# Edits to a nanobody against a Sphingomonas Sel1 repeat protein

Target, a Sel1 repeat protein from an unclassified Sphingomonas: MGIGLEGARFLQESRAEEAQRDTGAAWFELGICYSSGTGGTVIDLVEAHKWFNLAAMSGLEDAQHWRAEIACDMTPRQIADAQKAARAFLRTEVHAH

Starting nanobody (VHH): QVQLVESGGGLVQAGGSLRLSCAASGSISSILFAGWYRQAPGKQREVVATSFPGEPPDYADSVKGRFTISRDNDKNTVDLQMNNLKPEDTADYYCRALIKLDSGKAFLYWGQGTQVTVSS

Computed backbone of the complex, before any changes:
């Protein structure tokens, strides 16, 4: 007997999930990169805050924490710009990745 | 496995109405962000309407007052009511949504699209 229907379903589901990008996690990683300058980026707290806003919207509690941490080093204008950019990203982003 | 499936497209005369529906299927917890986008032949895909939870919808200037986005959280659907249609509204219409799964993870999905043709 082969792997059966349950086994075939598991392999299909595993392959599909591996192909899909976890959007919240990807946004969180971008926030980390811009907040710390890792991954070949220059530190940019406005960009970091923008990506943490998006990750927090997806339900990541760690993103809420890091957003608050970096806000201590930001002006209210910078925070407002980051919030506007996060919302604009979802409203105007039309490229598939 | 989650899918977004659009329906309700078709051929309509100018001045007419259509209602597009986007159904999210699968084991989902909630729809966090949703929007309708369109792409006319030879043009870039553009935003039509967006819906953030707990906020009023936002619309492209070209459709304000004619189109209405709405949600039904019990059915996991996002609809676009299109009134007073114009030939310029002819396009493929796509649903997009940020969906939270039962696992707590979130993914951004595109639907396959539905064709709307408005004849003069």
């Amino acid at each position: 007997m082969g792997i059966g229907l349950e086994g075939a379903r598991f392999l299909q589901e595993s392959r599909a999930e591996e192909a899909q990008r976890d959007t919240g996690a990807a946004w969180f990683e971008l926030g980390i990169c811009y907040s710390s300058g890792t991954g070949g980026t220059v530190i940019d707290l406005v960009e970091a805050h923008k990506w943490f806003n998006l990750a927090a919207m997806s339900g990541l509690e760690d993103a809420q924490h890091w957003r608050a941490e970096i806000a201590c080093d930001m002006t209210p204008r910078q925070i407002a710009d980051a919030q506007k950019a996060a919302r604009a990203f979802l409203r105007t982003e039309v490229h598939a990745h | 496995q989650v899918q977004l499936v659009e329906s309700g497209g078709g051929l309509v005369q100018a001045g007419g109405s259509l209602r597009l529906s986007c159904a999210a299927s699968g084991s989902i917890s909630s729809i966090l962000f949703a929007g309708w986008y369109r792409q006319a032949p030879g043009k870039q895909r553009e935003v039509v309407a967006t819906s953030f939870p707990g906020e009023p919808p936002d619309y492209a200037d070209s459709v304000k007052g004619r189109f209405t986005i709405s949600r039904d959280n019990d059915k996991n659907t996002v609809d676009l009511q299109m009134n007073n249609l114009k030939p310029e509204d002819t396009a493929d219409y796509y649903c997009r949504a940020l969906i939270k799964l039962d696992s707590g993870k979130a993914f951004l999905y595109w639907g396959q699209g539905t064709q709307v043709t408005v004849s003069s």

The site comprised three stretches of the target: Gln20 to Trp27, helical Met57 and Ser58, and a helix and loop spanning Arg87 to Val94. The binder's CDR3 ran along the first, all three CDRs met the second, and CDR2 and the framework covered much of the third. Numbering is sequential along each chain, not by an antibody scheme.

All structures and binding effects described here were predicted, not measured. Each design was built on, and compared with, the best so far, termed the reference.

## E55Q

Binder Glu55, in CDR2, formed a salt bridge with target Arg87. With glutamine there, the design greatly underperformed in silico and was dropped. It could not be placed reliably on the target. Losing the charge pair may have mattered in this starting background.

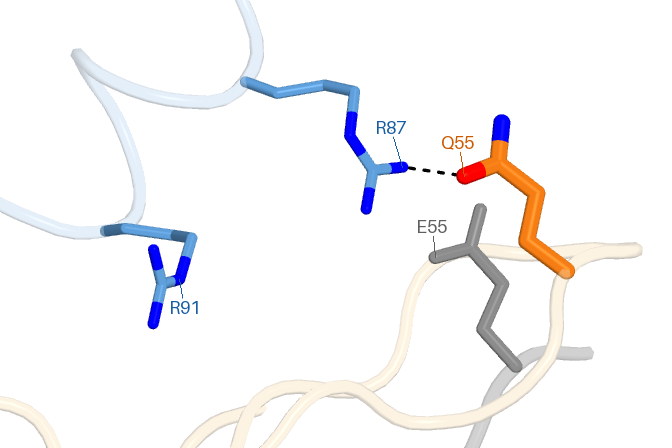
Binder edit E55Q beside target Arg87 and Arg91, with the old side chain gray, the new one orange and target residues blue. Dashes in these pictures mark polar contacts in a single prediction; a bond that most other predictions lack is treated as absent in the text.

## D58Y

Binder Asp58, also in CDR2, only grazed target Arg91. Tyrosine was expected to reduce affinity and was not kept. The binding geometry became uncertain; an acid plausibly suited the nearby arginine better than a bulky neutral ring.

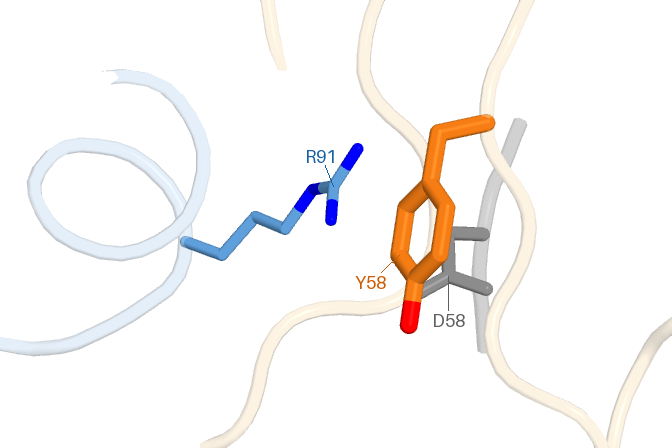
Binder edit D58Y near target Arg91.

## L108H

In CDR3, the backbone of binder Leu108 hydrogen-bonded to target Thr23. The histidine design underperformed by a wide margin in silico, leaving the reference unchanged. No dependable complex emerged. Histidine could offer the same backbone bond, so that contact alone did not explain the loss.

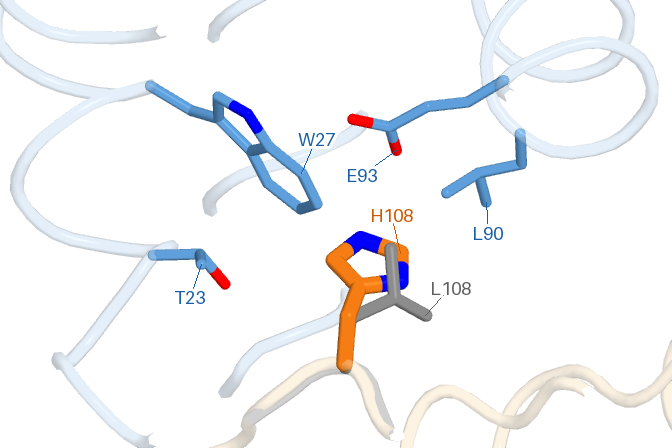
Binder edit L108H with target Thr23, Trp27, Leu90 and Glu93.

## L32K

Binder Leu32, in CDR1, rested against target Ser58. Lysine was expected to enhance affinity, and this design became the reference. Lys32 reached target Met57 as well as Ser58, probably because its longer chain could lie along the helix while its charged tip stayed solvated.

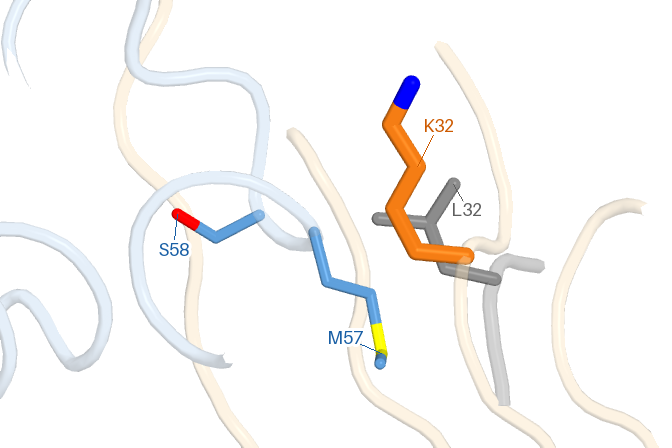
Binder edit L32K beside target Met57 and Ser58.

## F107N

Binder Phe107, in CDR3, lay against target Gln20, Arg21 and Asp22. The asparagine design outperformed the reference in silico and replaced it. Asn107 still touched target Arg21, and hydrogen-bonded to the Arg21 and Thr23 backbones and the Thr23 side chain. Binder Ala106 also gained a backbone-to-backbone bond with target Gly24. A small amide apparently satisfied polar groups that a phenyl ring could only cover.

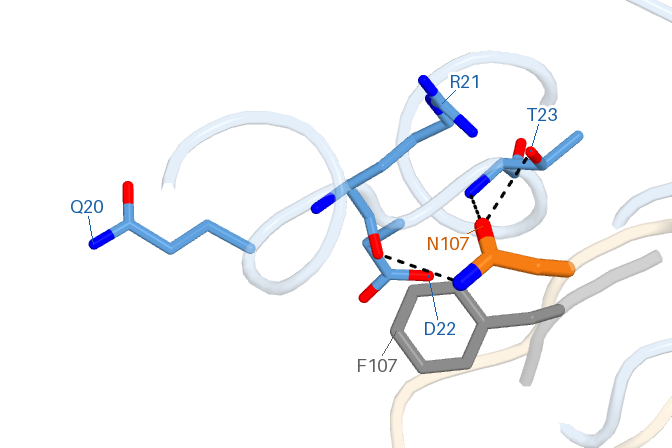
Binder edit F107N with target Gln20 through Thr23.

## K105R

Binder Lys105, in CDR3, leaned on target Asp22. Arginine was expected to reduce affinity sharply, so lysine stayed. The modelled complex was too uncertain to show why an edit that preserved charge cost so much in this background.

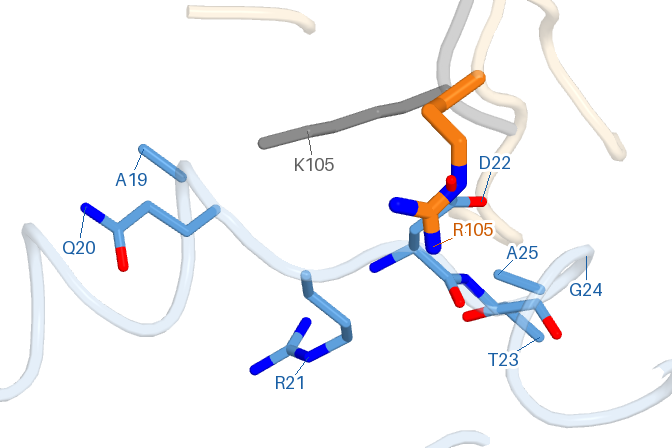
Binder edit K105R, overlaid on the earlier design's pose, with target Ala19 through Ala25.

## E55Q on the L32K + F107N background

Binder Glu55 still paired with target Arg87. This time glutamine left expected affinity essentially unchanged, and the reference stood. Gln55 hardly reached the arginine, suggesting that the salt bridge had become dispensable once other contacts improved.

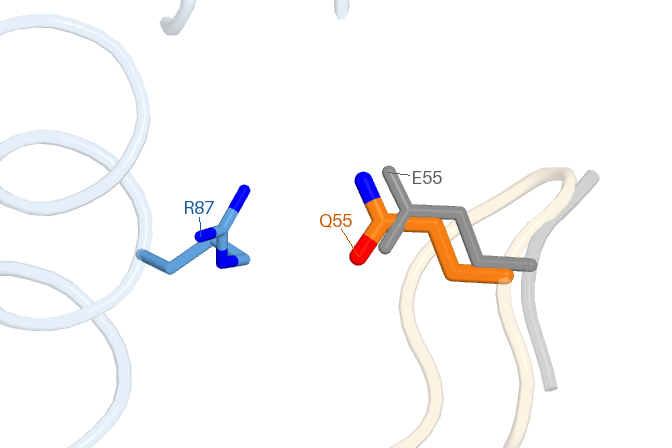
Binder edit E55Q near target Arg87.

## D58E + R96K + K100R

Binder Asp58 by now formed a salt bridge with target Arg91. In CDR3, Arg96 hydrogen-bonded to the backbone of target Glu93, and Lys100 brushed target Ser58 and Gly59. Together the three edits outperformed in silico and were carried forward.

Glu58 kept the salt bridge, Lys96 bonded to the backbones of target Leu90 and Thr92, and Arg100 lay against target Gly59 and bonded to its backbone. Binder Tyr37 added a bond to the backbone of target Arg91. Better pairing with exposed backbone groups may explain the gain, although this design isolated no single edit.

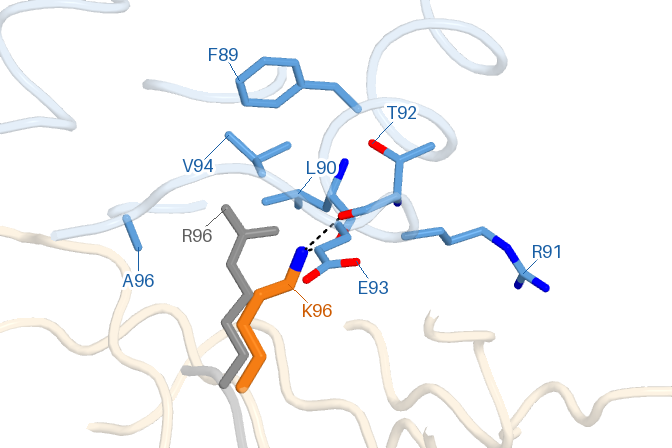
Binder edit R96K with target Phe89 through Val94.

## K105R on the background containing D58E + R96K + K100R

Binder Lys105 remained against target Asp22. Arginine now performed on a par with the reference in silico and was not adopted. It touched target Gln20 and Asp22 and hydrogen-bonded to the Ala19 and Arg21 backbones. The cost of ordering and desolvating a flexible side chain may have offset these bonds.

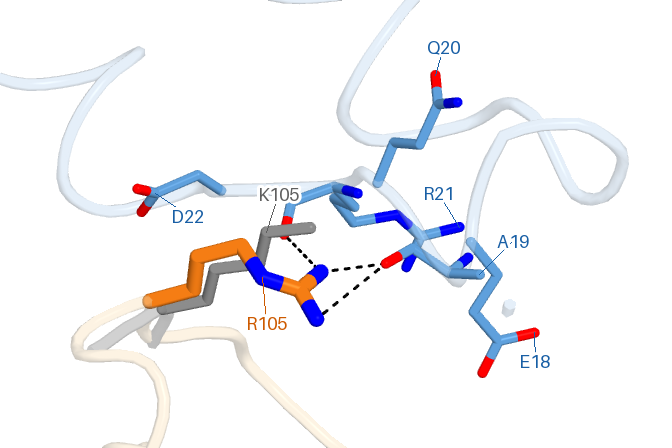
Binder edit K105R with target Glu18 through Asp22.

## S103D

Binder Ser103, in CDR3, had no persistent contact with the target. No appreciable change in affinity was expected from aspartate, and serine was retained. Asp103 likewise found no partner, which probably explained the tolerance.

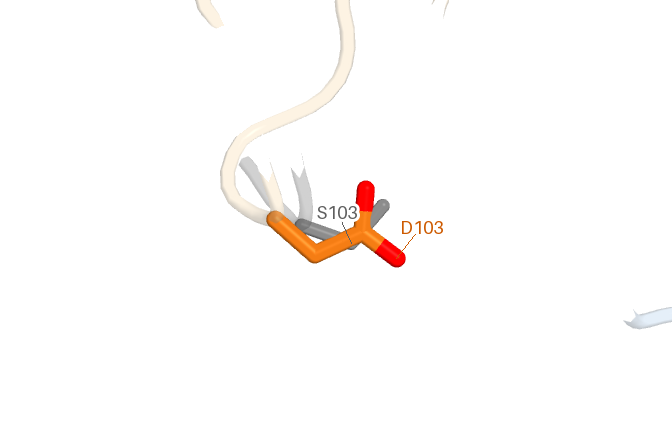
Binder edit S103D, with no target residue close enough to be drawn.

## K32I + K96R + R100K

Binder Lys32 touched target Met57 and Ser58, while binder Lys96 bonded to the target backbone at Leu90 and Thr92, and binder Arg100 at Gly59. The combination, which included two reversions, underperformed severely in silico and was discarded.

Ile32 kept the same partners, Arg96 switched to target Glu93 with a backbone hydrogen bond and a salt bridge, and Lys100 made only glancing contact. Binder Pro53 lost target Met57, and binder Ala106 lost its bond to target Asp22. The new salt bridge apparently could not offset these losses, but the blame could not be divided among the edits.

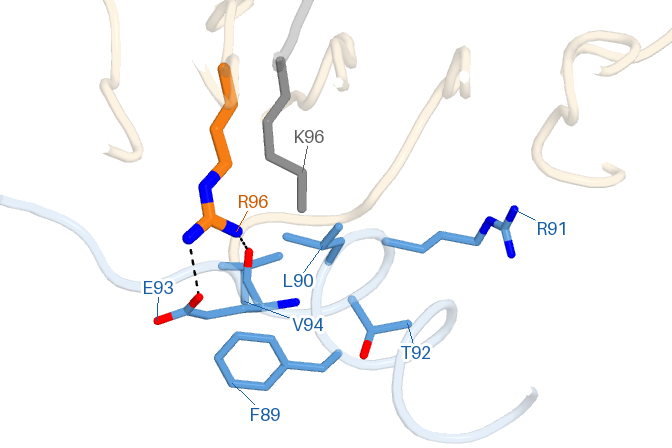
Binder edit K96R with target Phe89 through Val94.

## F52K + R100Q + A106Y

Binder Phe52, in CDR2, nestled among target Met57, Arg87 and Leu90, and binder Arg100 bonded to target Gly59. Binder Ala106 touched target Ser58 while its backbone bonded to target Asp22, Thr23 and Gly24. These edits were expected to reduce affinity greatly, and none was kept. No trustworthy arrangement was obtained. Charge in a hydrophobic patch, a lost hydrogen bond or crowding by tyrosine could each have contributed.

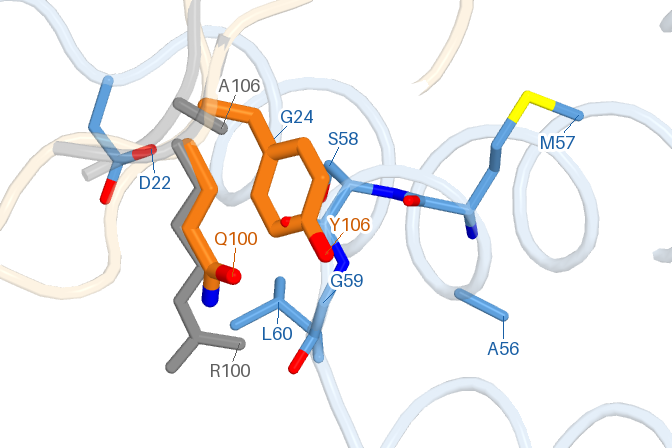
Binder edits A106Y and R100Q, overlaid on the earlier design's pose, with target Asp22, Gly24 and Ala56 through Leu60.

## P53S

Binder Pro53, in CDR2, contacted target Met57. The serine design roughly matched the reference in silico without displacing it. Ser53 made no lasting contact and binder Leu98 also lost target Met57, while binder Trp110 gained a bond to the backbone of target His95. These changes may have balanced out.

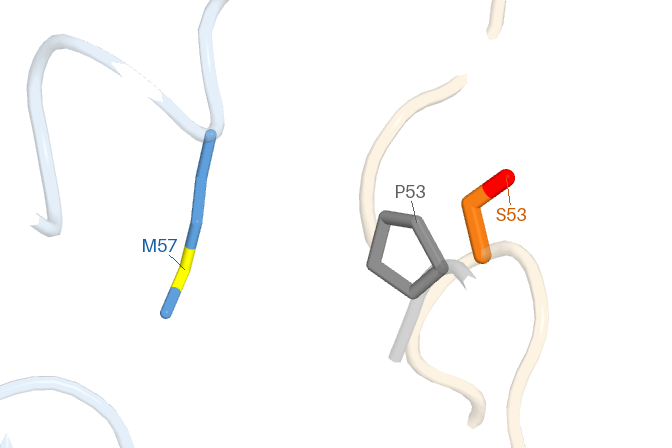
Binder edit P53S near target Met57.

## E58D

Binder Glu58 was salt-bridged to target Arg91. Restoring aspartate had little effect on expected affinity, and glutamate stayed. The bridge persisted, so either acid appeared sufficient. The earlier gain from D58E + R96K + K100R therefore probably came from one or both CDR3 edits.

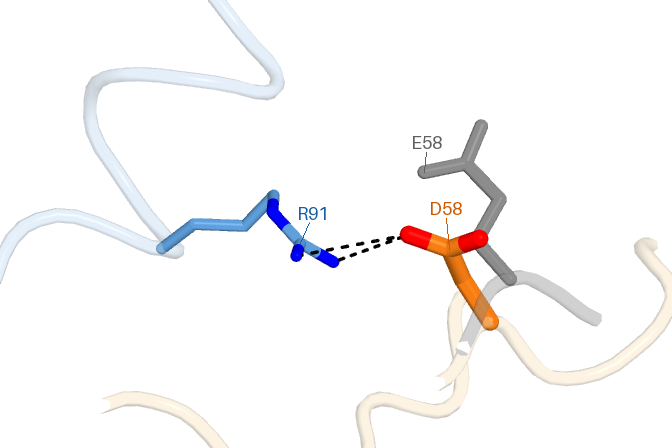
Binder edit E58D beside target Arg91.

## A106I

Binder Ala106 sat against target Ser58, its backbone bonded to target Asp22, Thr23 and Gly24. Isoleucine was expected to reduce affinity substantially and was rejected. Ile106 additionally reached target Met57 but lost the Asp22 bond. Binder Phe52 and Pro53 lost target Met57, binder Leu98 traded target Ser58 for Leu90, and binder Phe33 gained target Arg91. The branched side chain seemed to push its neighbours off the central helix.

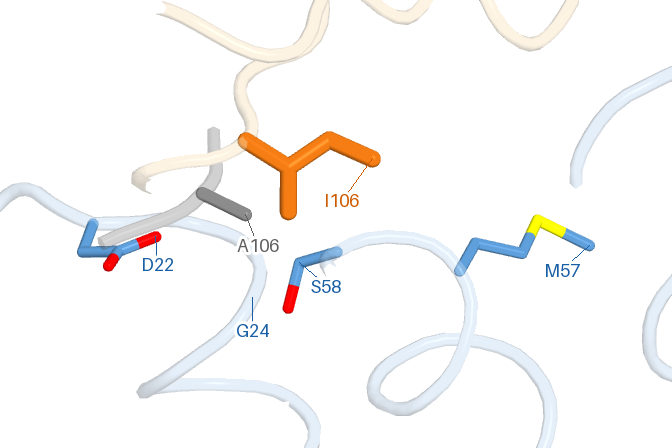
Binder edit A106I with target Asp22, Gly24, Met57 and Ser58.

## L98H

Binder Leu98, in CDR3, fitted against target Trp27, Met57 and Ser58. In silico, histidine underperformed heavily, and leucine remained. His98 kept those partners and added hydrogen bonds to target Thr23 and Ser58. However, binder Asn107 lost its bond to target Arg21, binder Pro53 lost target Met57, and binder Ala106 exchanged its bond to target Gly24 for another to Thr23. Accommodating a polar ring probably disturbed the surrounding network.

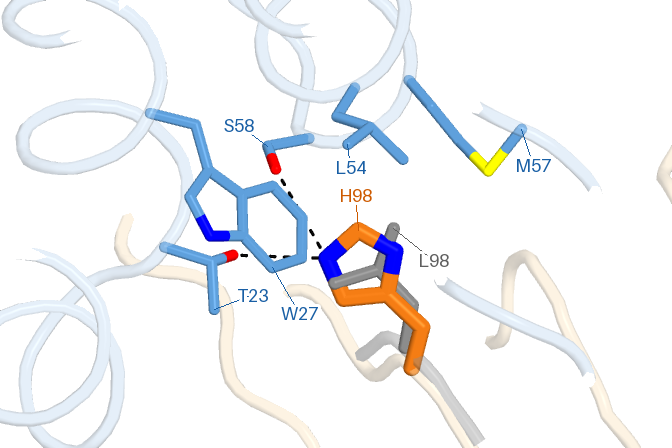
Binder edit L98H with target Thr23, Trp27, Leu54, Met57 and Ser58.

## E55Q + K105R + L108I

Binder Glu55 paired with target Arg87, while binder Lys105 and Leu108 touched target Asp22 and Trp27, respectively. The design came out about level in silico, and the reference was retained. Gln55 hydrogen-bonded to target Arg87, Arg105 touched target Gln20 and Asp22 and bonded to the Ala19 backbone, and Ile108 stayed on target Trp27. Each replacement seemed to preserve much of its predecessor's role.

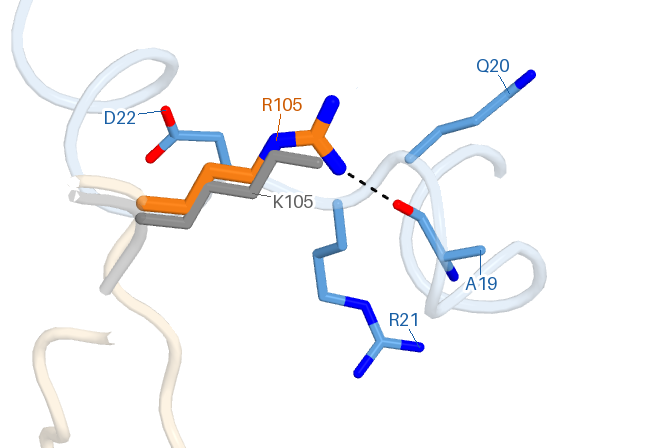
Binder edit K105R with target Ala19 through Asp22.

## Final design: L32K + D58E + R96K + K100R + F107N

The best design carried these five edits and far outperformed the starting nanobody in silico, with a confidently predicted interface.

Final sequence: QVQLVESGGGLVQAGGSLRLSCAASGSISSIKFAGWYRQAPGKQREVVATSFPGEPPEYADSVKGRFTISRDNDKNTVDLQMNNLKPEDTADYYCKALIRLDSGKANLYWGQGTQVTVSS

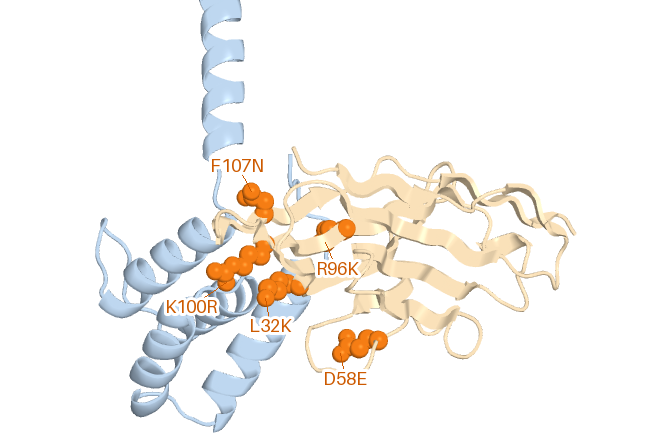
The whole final complex, with the target pale blue, the binder pale orange and side chains that differ from the start as orange spheres.

## What this target wants from a binder

The predictions favored a hydrophobic centre, with binder Phe33, Phe52, Leu98 and Leu108 covering target Trp27, Met57 and Leu90, and the long chain of binder Lys32 lying beside target Met57 and Ser58.

Around that centre, they favored hydrogen bonds to the target backbone. A small residue at binder position 106 and an amide at 107 suited target Arg21 through Gly24. Donors at binder Tyr37 and Lys96 suited the helix end at target Leu90 through Thr92, and binder Arg100 reached target Gly59. Either acid at binder position 58 complemented target Arg91. Binder positions 53 and 103 tolerated the edits tried, whereas E55Q and K105R were tolerated only after the interface had improved elsewhere.

The predictions disfavored bulk at binder position 106, histidine at 98 or 108, and tyrosine at 58. Added contacts were best avoided when they came at the expense of the packing on target Met57 and the CDR3 bonds to the target backbone.